# Mutations in a minibinder designed against a PaaI family thioesterase

The target is a PaaI family thioesterase from Alphaproteobacteria.

Target sequence: MNNSSQSAPPKIDVGKFLPIAIRENLGGAALSVDGDVAMLRYMPGEHLLNPVGIVFGGHIAGMIDDAAALITWFAGGKRPFATAQLSVNFLRAVKPGEALIAAAQLVGAGNRQAFVEVKLTREADGKPVATGSLVQTFTGDIRGDRTGEA

Starting minibinder: MIVYHFTNDKKHFGVAIVNEETNDSNLFVYDRKKGLVFYARVKGKRLTEEEAEEMFKKVVEKQ

Modelled complex:
Amino acid sequence: MNNSSQSAPPKIDVGKFLPIAIRENLGGAALSVDGDVAMLRYMPGEHLLNPVGIVFGGHIAGMIDDAAALITWFAGGKRPFATAQLSVNFLRAVKPGEALIAAAQLVGAGNRQAFVEVKLTREADGKPVATGSLVQTFTGDIRGDRTGEA
Amino acid sequence: MIVYHFTNDKKHFGVAIVNEETNDSNLFVYDRKKGLVFYARVKGKRLTEEEAEEMFKKVVEKQ
């Protein structure tokens, strides 16, 4: 019994919600979305480094925010949202060429908010690099739910 | 890159990543509450989905 999709994994389309250029600049690619979990991989390039040669923490936070956006979009009903709170624990420095695996979990959602946890680990050895906790606020469909009503 | 993902119930999920350039395979197993509970790297071997699933199930049984 096959518990997964494979052989020709589709490119996950987050187009009009989250620009591909932002993810690509972070060295990122979506790997999967299944239920309440999204998995992504980030390969940071040298352009992300601080002056001492490690990946700038703001870019690590950007990866976390990007990963959370993917799961909130797909598991949150494809409703527009904005990040209201992002909290990051930085656990290990990241060098260029150290690929990171993000596991983003939608841990709760209601009509107004989503709660997401993200864990970043090094692909090569499985060690934790950072964790994130996010609150995201759904903004609703201002245009689509009012057709013909005024 | 080849990606297999697994769930067994509401407690665990996992992902296997096969790097087609290096032929290395990595397995990550997560507990939904605790986070990452198992990591393995198999150098120089492209795991099949069946092999990765067997590894996933074995790890979950030990949790």

All structures and changes in binding described here are computed predictions, not measurements.

## H5N, F6L, F13Y and R41Q

The starting binder is the first template for mutation. Its H5 rests on target S32 and D34 and its F13 on target V37 and Q105, while F6 and R41 only graze the target.

The variant scores about level with the template, which is retained. N5 hydrogen-bonds to target S32 and Y13 lies on target V37 and A103, so similar side chains appear able to cover the same strands.

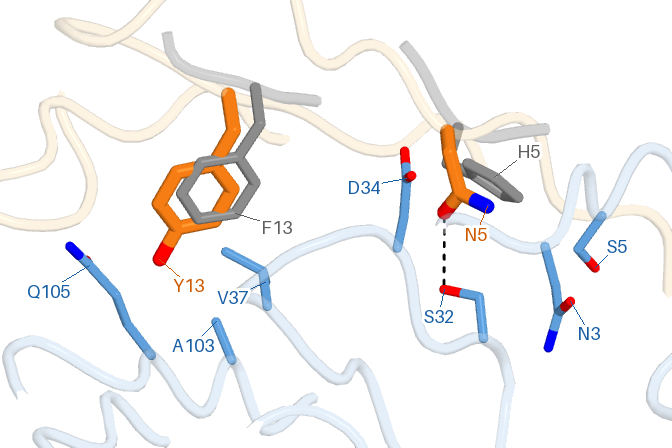
H5N and F13Y near target S32, D34, V37 and A103, with old side chains gray, new ones orange and target residues blue. Here and below, any dashes link polar atoms that lie close in one sampled model; the text goes by what most predictions agree on, which may be fewer bonds.

## V3M and Y30A

Both mutations alter binder strands. V3 contacts target L31, and Y30 covers target M39 and A103.

The pair is predicted to destabilize the complex and is dropped. No reliable binding mode emerges. Alanine may leave a hydrophobic patch uncovered, or methionine may fit poorly.

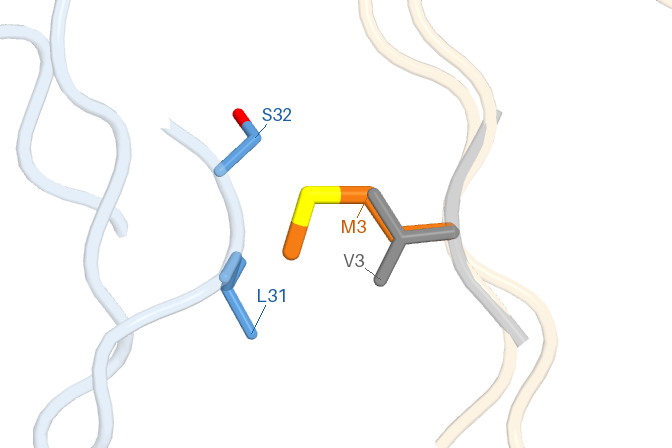
V3M overlaid near target L31 and S32.

## Y4Q and R32Q

Binder Y4 lies against target Q6. R32, in a binder loop, forms a salt bridge with target D36 and a backbone hydrogen bond to target Q105.

This variant is expected to be a much weaker binder, and the template stands. Its placement is uncertain. Glutamine cannot form the salt bridge, a plausible cost, although the lost tyrosine may also matter.

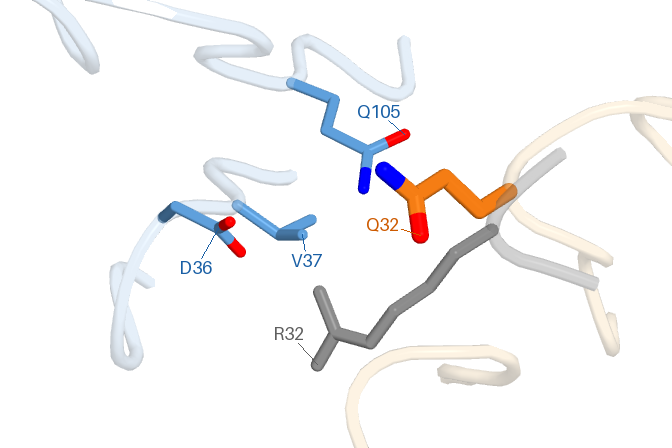
R32Q near target D36, V37 and Q105.

## N26V and Y39F

Binder N26 brushes target E123. Y39, on the fourth binder strand, lies along the target loop E123–G126 and hydrogen-bonds to the backbone of its first three residues.

The mutations are predicted to stabilize the complex, and the variant becomes the template. F39 stays against target A124–G126 without those hydrogen bonds, and binder F13 also reaches target M39. The ring thus seems more important than its hydroxyl. Valine favors strands and may help, but neither mutation is isolated.

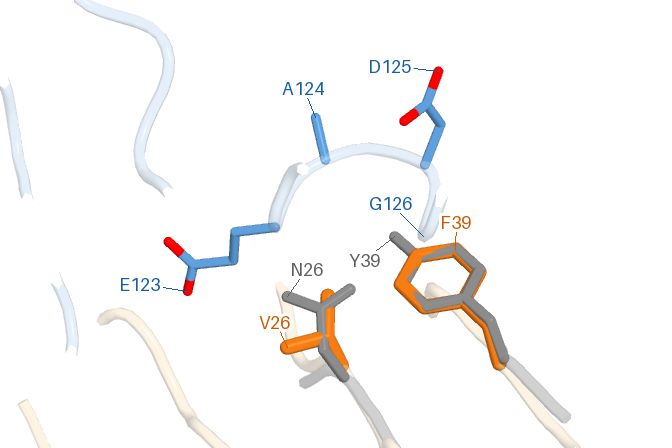
Y39F and N26V beside target E123–G126.

## V15A, K34R, L36F and F39W

Binder V15 sits on target M39, and F39 on target A124–G126. K34 and L36 lightly touch target K119, with L36 also skimming target T121 and G126.

The variant scores below the template and is set aside. It cannot be placed with confidence. Larger rings may crowd the target loop while alanine uncovers target M39, but these effects cannot be separated.

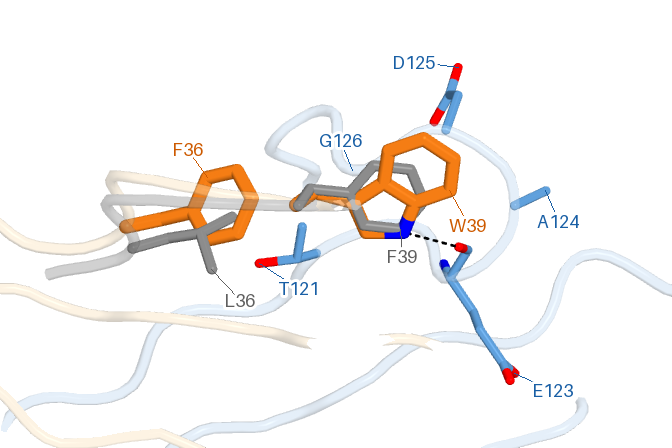
F39W and L36F near target T121 and E123–G126.

## F28L and R41K

On the third binder strand, F28 contacts target I101 and E123. Binder R41 hydrogen-bonds to the backbone of target A124 in this template.

The pair is predicted to be strongly advantageous and is carried forward. L28 nestles against target I101 and T121, K41 leans on target A124, and binder V26 settles onto target E123. Leucine may fit between these β-branched target residues better than a flat ring, although lysine could share the credit.

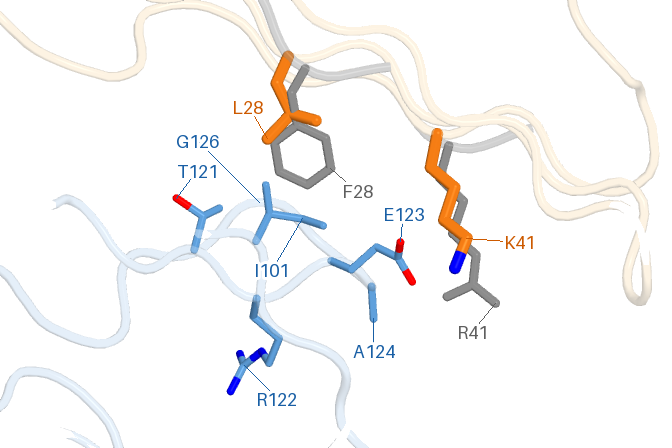
F28L and R41K near target I101, T121, E123 and A124.

## R32M and L36D

Binder R32 pairs with target D36 and makes a backbone hydrogen bond to target Q105. Binder L36 has only glancing contact with target T121 and G126.

A weaker binder is expected, so neither mutation is kept. The binder shifts: M32 rests on target Q105, the new aspartate finds no stable partner, and binder H5 and I17 lose target D34 and L31, respectively. Removing a positive charge and adding a negative one probably suits this acid-bordered site poorly.

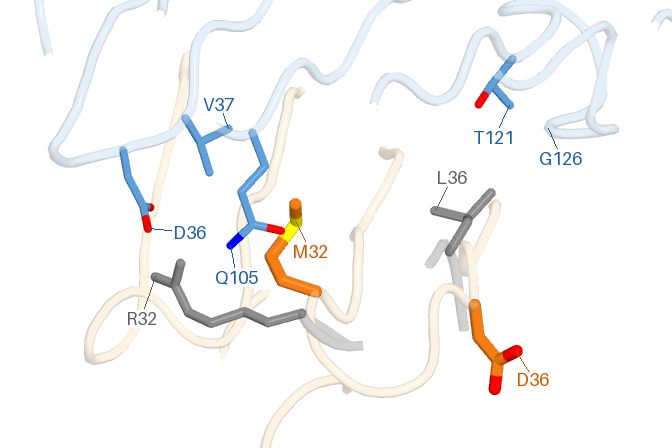
R32M and L36D near target D36, Q105, T121 and G126.

## H5V and F39K

Binder H5 hydrogen-bonds to target S32 and D34, while F39 lies along target E123–G126.

The variant scores far below the template and is discarded. It docks differently, with V5 on target I101, T121 and E123, and K39 in a salt bridge with target D34. Each position now faces the other's former region, suggesting that the original residues help set the orientation.

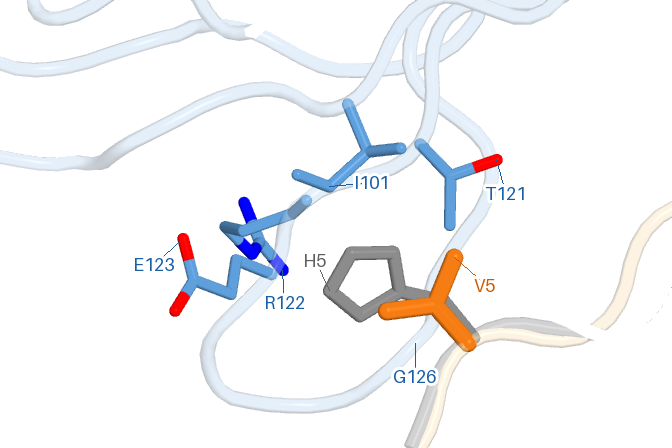
H5V near target I101, T121 and E123, with the two binders superimposed.

## M1G, V15M, R32A and K41L

All four binder residues meet the target: M1 at R41, V15 at M39, R32 at D36 and Q105, and K41 at A124.

Together the mutations are predicted to be severely damaging, and the template is unchanged. No dependable arrangement is found. Glycine and alanine strip away contacting side chains and two positive charges disappear, so several causes are possible.

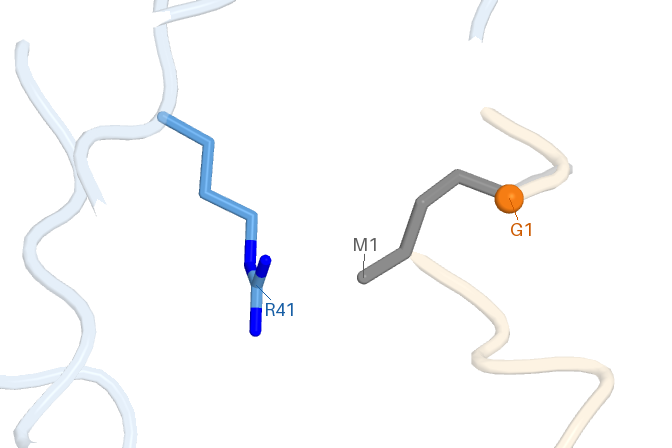
M1G overlaid near target R41.

## I2K, F6W, V15L and F56Y

Of these binder residues, only V15 has a persistent contact, with target M39.

The variant is expected to be a stronger binder and becomes the template. L15 remains on target M39, binder F13 regains contact with that methionine, and binder T7 meets target D34. Leucine may fill the hydrophobic patch more fully. K2, W6 and Y56 make no lasting contact, but could contribute through the binder's fold.

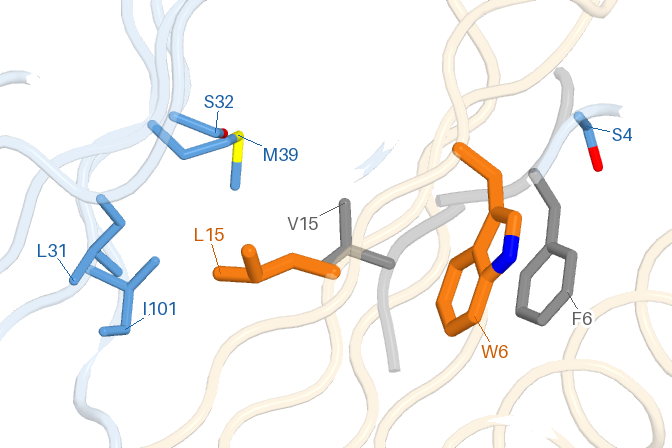
V15L and F6W, shown with target S4, L31, S32, M39 and I101.

## F39Y and E53K

Binder F39 covers target E123–G126, whereas E53, in the binder helix, has no regular partner on the target.

The pair is predicted to be tolerated, without gain, and is not adopted. Y39 restores hydrogen bonds to the backbone of target E123–D125, and K53 stays out of the interface. The bonds may merely repay the cost of removing water from the hydroxyl.

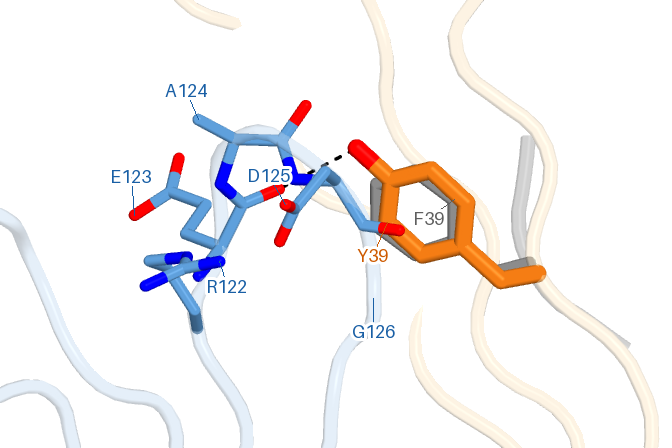
F39Y beside target R122–G126.

## M1A, F39Y, K41M and E53K

The preceding pair is combined with mutations at binder M1, which contacts target R41, and binder K41, which grazes target A124.

This combination is predicted to destabilize the complex and is not kept. Y39 makes the same hydrogen bonds, but A1 leaves target R41 and M41 only skims target E123 and A124. Comparison with the preceding variant implicates M1A, K41M or both, perhaps through lost packing or lost charge near the acidic loop.

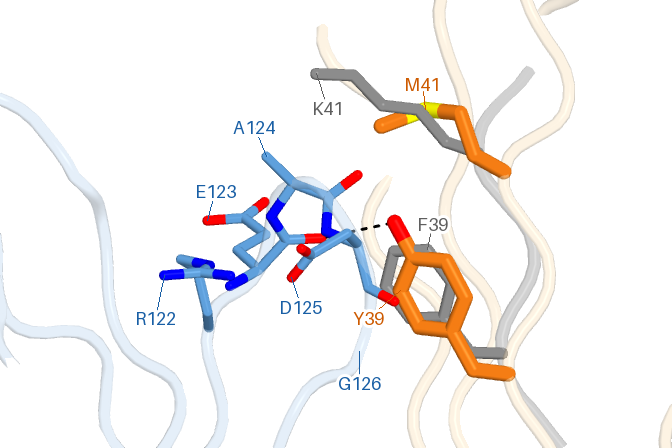
F39Y and K41M beside target R122–G126.

## N8Q and F39T

N8, in a binder loop, just reaches target N3. Binder F39 spans target E123–G126.

The variant scores well below the template, which remains in place. Its position on the target is unresolved. Threonine is probably too small to replace the ring, a likelier cause than the conservative mutation at a marginal contact.

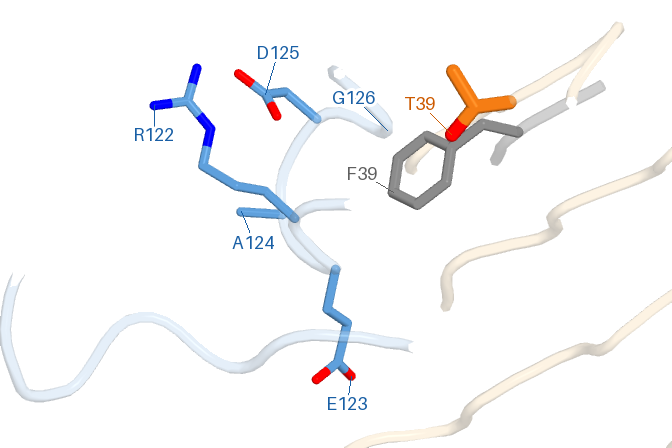
F39T beside target R122–G126.

## Y4A, T7I, F13Q and F39Y

Binder Y4 brushes target S7, and T7 hydrogen-bonds to target D34. F13 covers target V37, M39, A103 and Q105, and F39 covers target E123–G126.

A much weaker binder is expected, and the set is rejected. No convincing complex is modelled. Because F39Y is tolerated earlier, suspicion falls on the others: glutamine gives up a broad hydrophobic contact, and isoleucine has no hydroxyl to offer target D34.

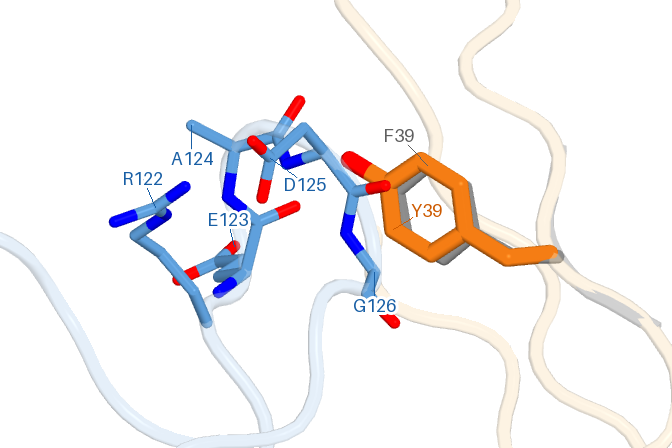
F39Y overlaid near target R122–G126.

## F13Y and F39P

Two binder rings change: F13, over target V37, M39, A103 and Q105, and F39, against target E123–G126.

The pair is predicted to be highly damaging and is dropped. Y13 keeps most of its contacts, but P39 loses the loop and binder R32 loses its bond to target Q105. F13Y appears in the tolerated first variant, so proline, which also disrupts strands, is the likelier cause.

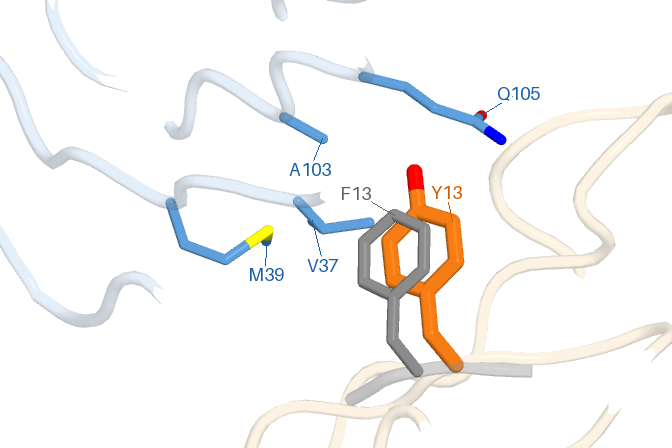
F13Y near target V37, M39, A103 and Q105.

## N8A and E49V

These binder residues lightly touch the target's N-terminal segment, N8 at N3 and E49 at S5 and S7.

The variant scores about the same as the template, which is retained. A8 grazes target N2 and N3, and V49 grazes target S5. These peripheral contacts seem to contribute little.

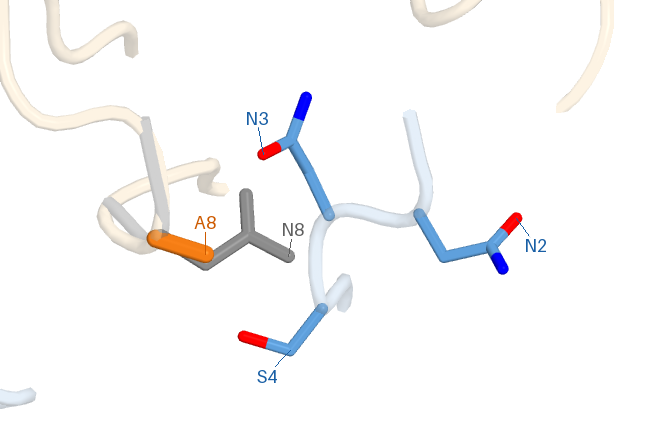
N8A near target N2, N3 and S4.

## T7R, Y30D, R32S and E49H

Binder T7 hydrogen-bonds to target D34, Y30 lies on target M39 and A103, and R32 makes a backbone hydrogen bond to target Q105. E49 skims target S5 and S7.

The mutations are predicted to destabilize the complex greatly and are discarded. R7 forms a salt bridge with target D36, D30 forms another with target K119, and H49 hydrogen-bonds to target N3, while S32 scarcely reaches target Q105. New polar pairs apparently cannot offset the lost aromatic cover and original hydrogen bonds.

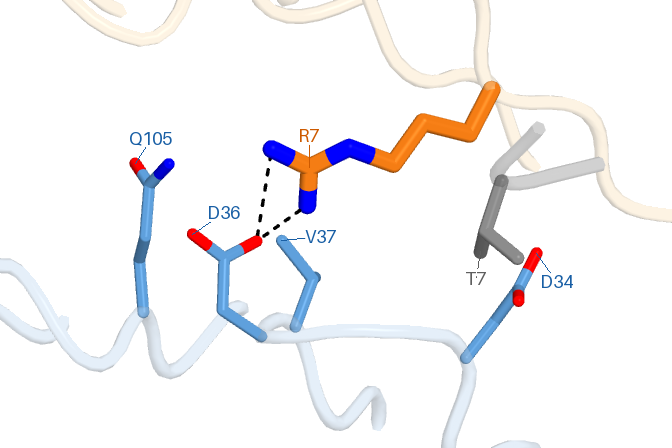
T7R near target D34, D36, V37 and Q105.

## I17V and F39R

Binder I17 bridges target L31 and I101, and F39 rests on target E123–G126.

The variant is expected to bind far more weakly and is not adopted. The binder shifts, leaving V17 in faint contact with target L31. R39 hydrogen-bonds to the backbone of target E123 and A124 but lies against only D125. Reduced packing at both positions is the probable cost.

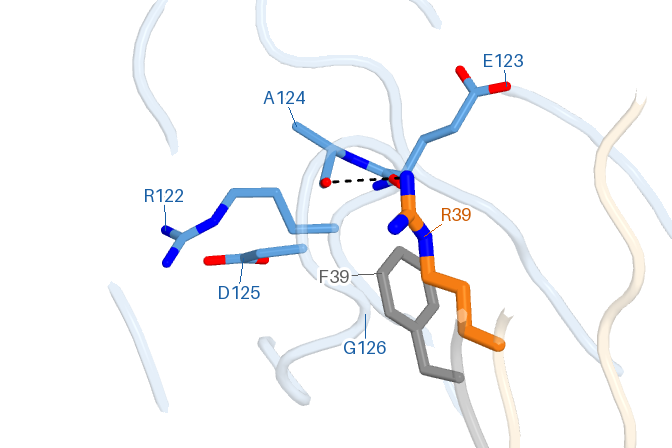
F39R beside target R122–G126.

## Final design

The best design carries I2K, F6W, V15L, N26V, F28L, Y39F, R41K and F56Y. It scores far above the starting binder, and its interface is predicted with confidence.

Final sequence: MKVYHWTNDKKHFGLAIVNEETNDSVLLVYDRKKGLVFFAKVKGKRLTEEEAEEMYKKVVEKQ

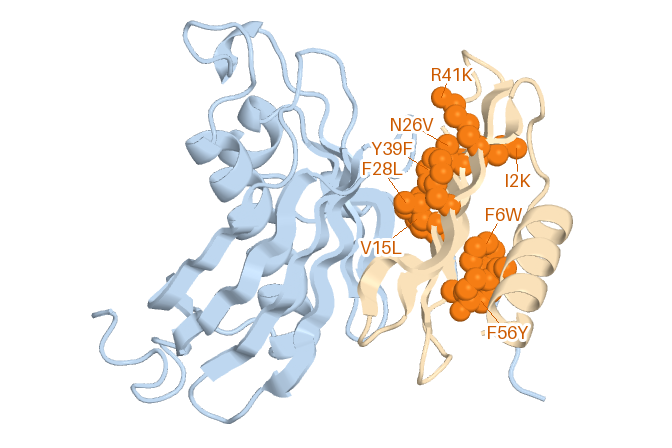
The final complex, with the target pale blue, the binder pale orange and mutated side chains as orange spheres.

## What the predictions favor

The predictions favor hydrophobic cover over the target strands bearing L31, V37, M39, I101 and A103. The binder supplies aromatic rings at 13 and 30 and aliphatic side chains at 3, 15 and 17. Leucine at 28 and lysine at 41 together give the largest predicted step.

The target loop E123–G126 appears to need phenylalanine or tyrosine at binder position 39, with no clear benefit from the hydroxyl. At the edges, the favored binder residues are histidine or possibly asparagine at 5 and threonine at 7, near target D34, along with R32 near target Q105 and M1 against target R41.

Every variant that replaces Y30 or R32, or puts tryptophan, lysine, arginine, threonine or proline at 39, is predicted to bind more weakly, although each carries other mutations too. The predictions also argue against shrinking the central hydrophobic side chains or trading them for salt bridges.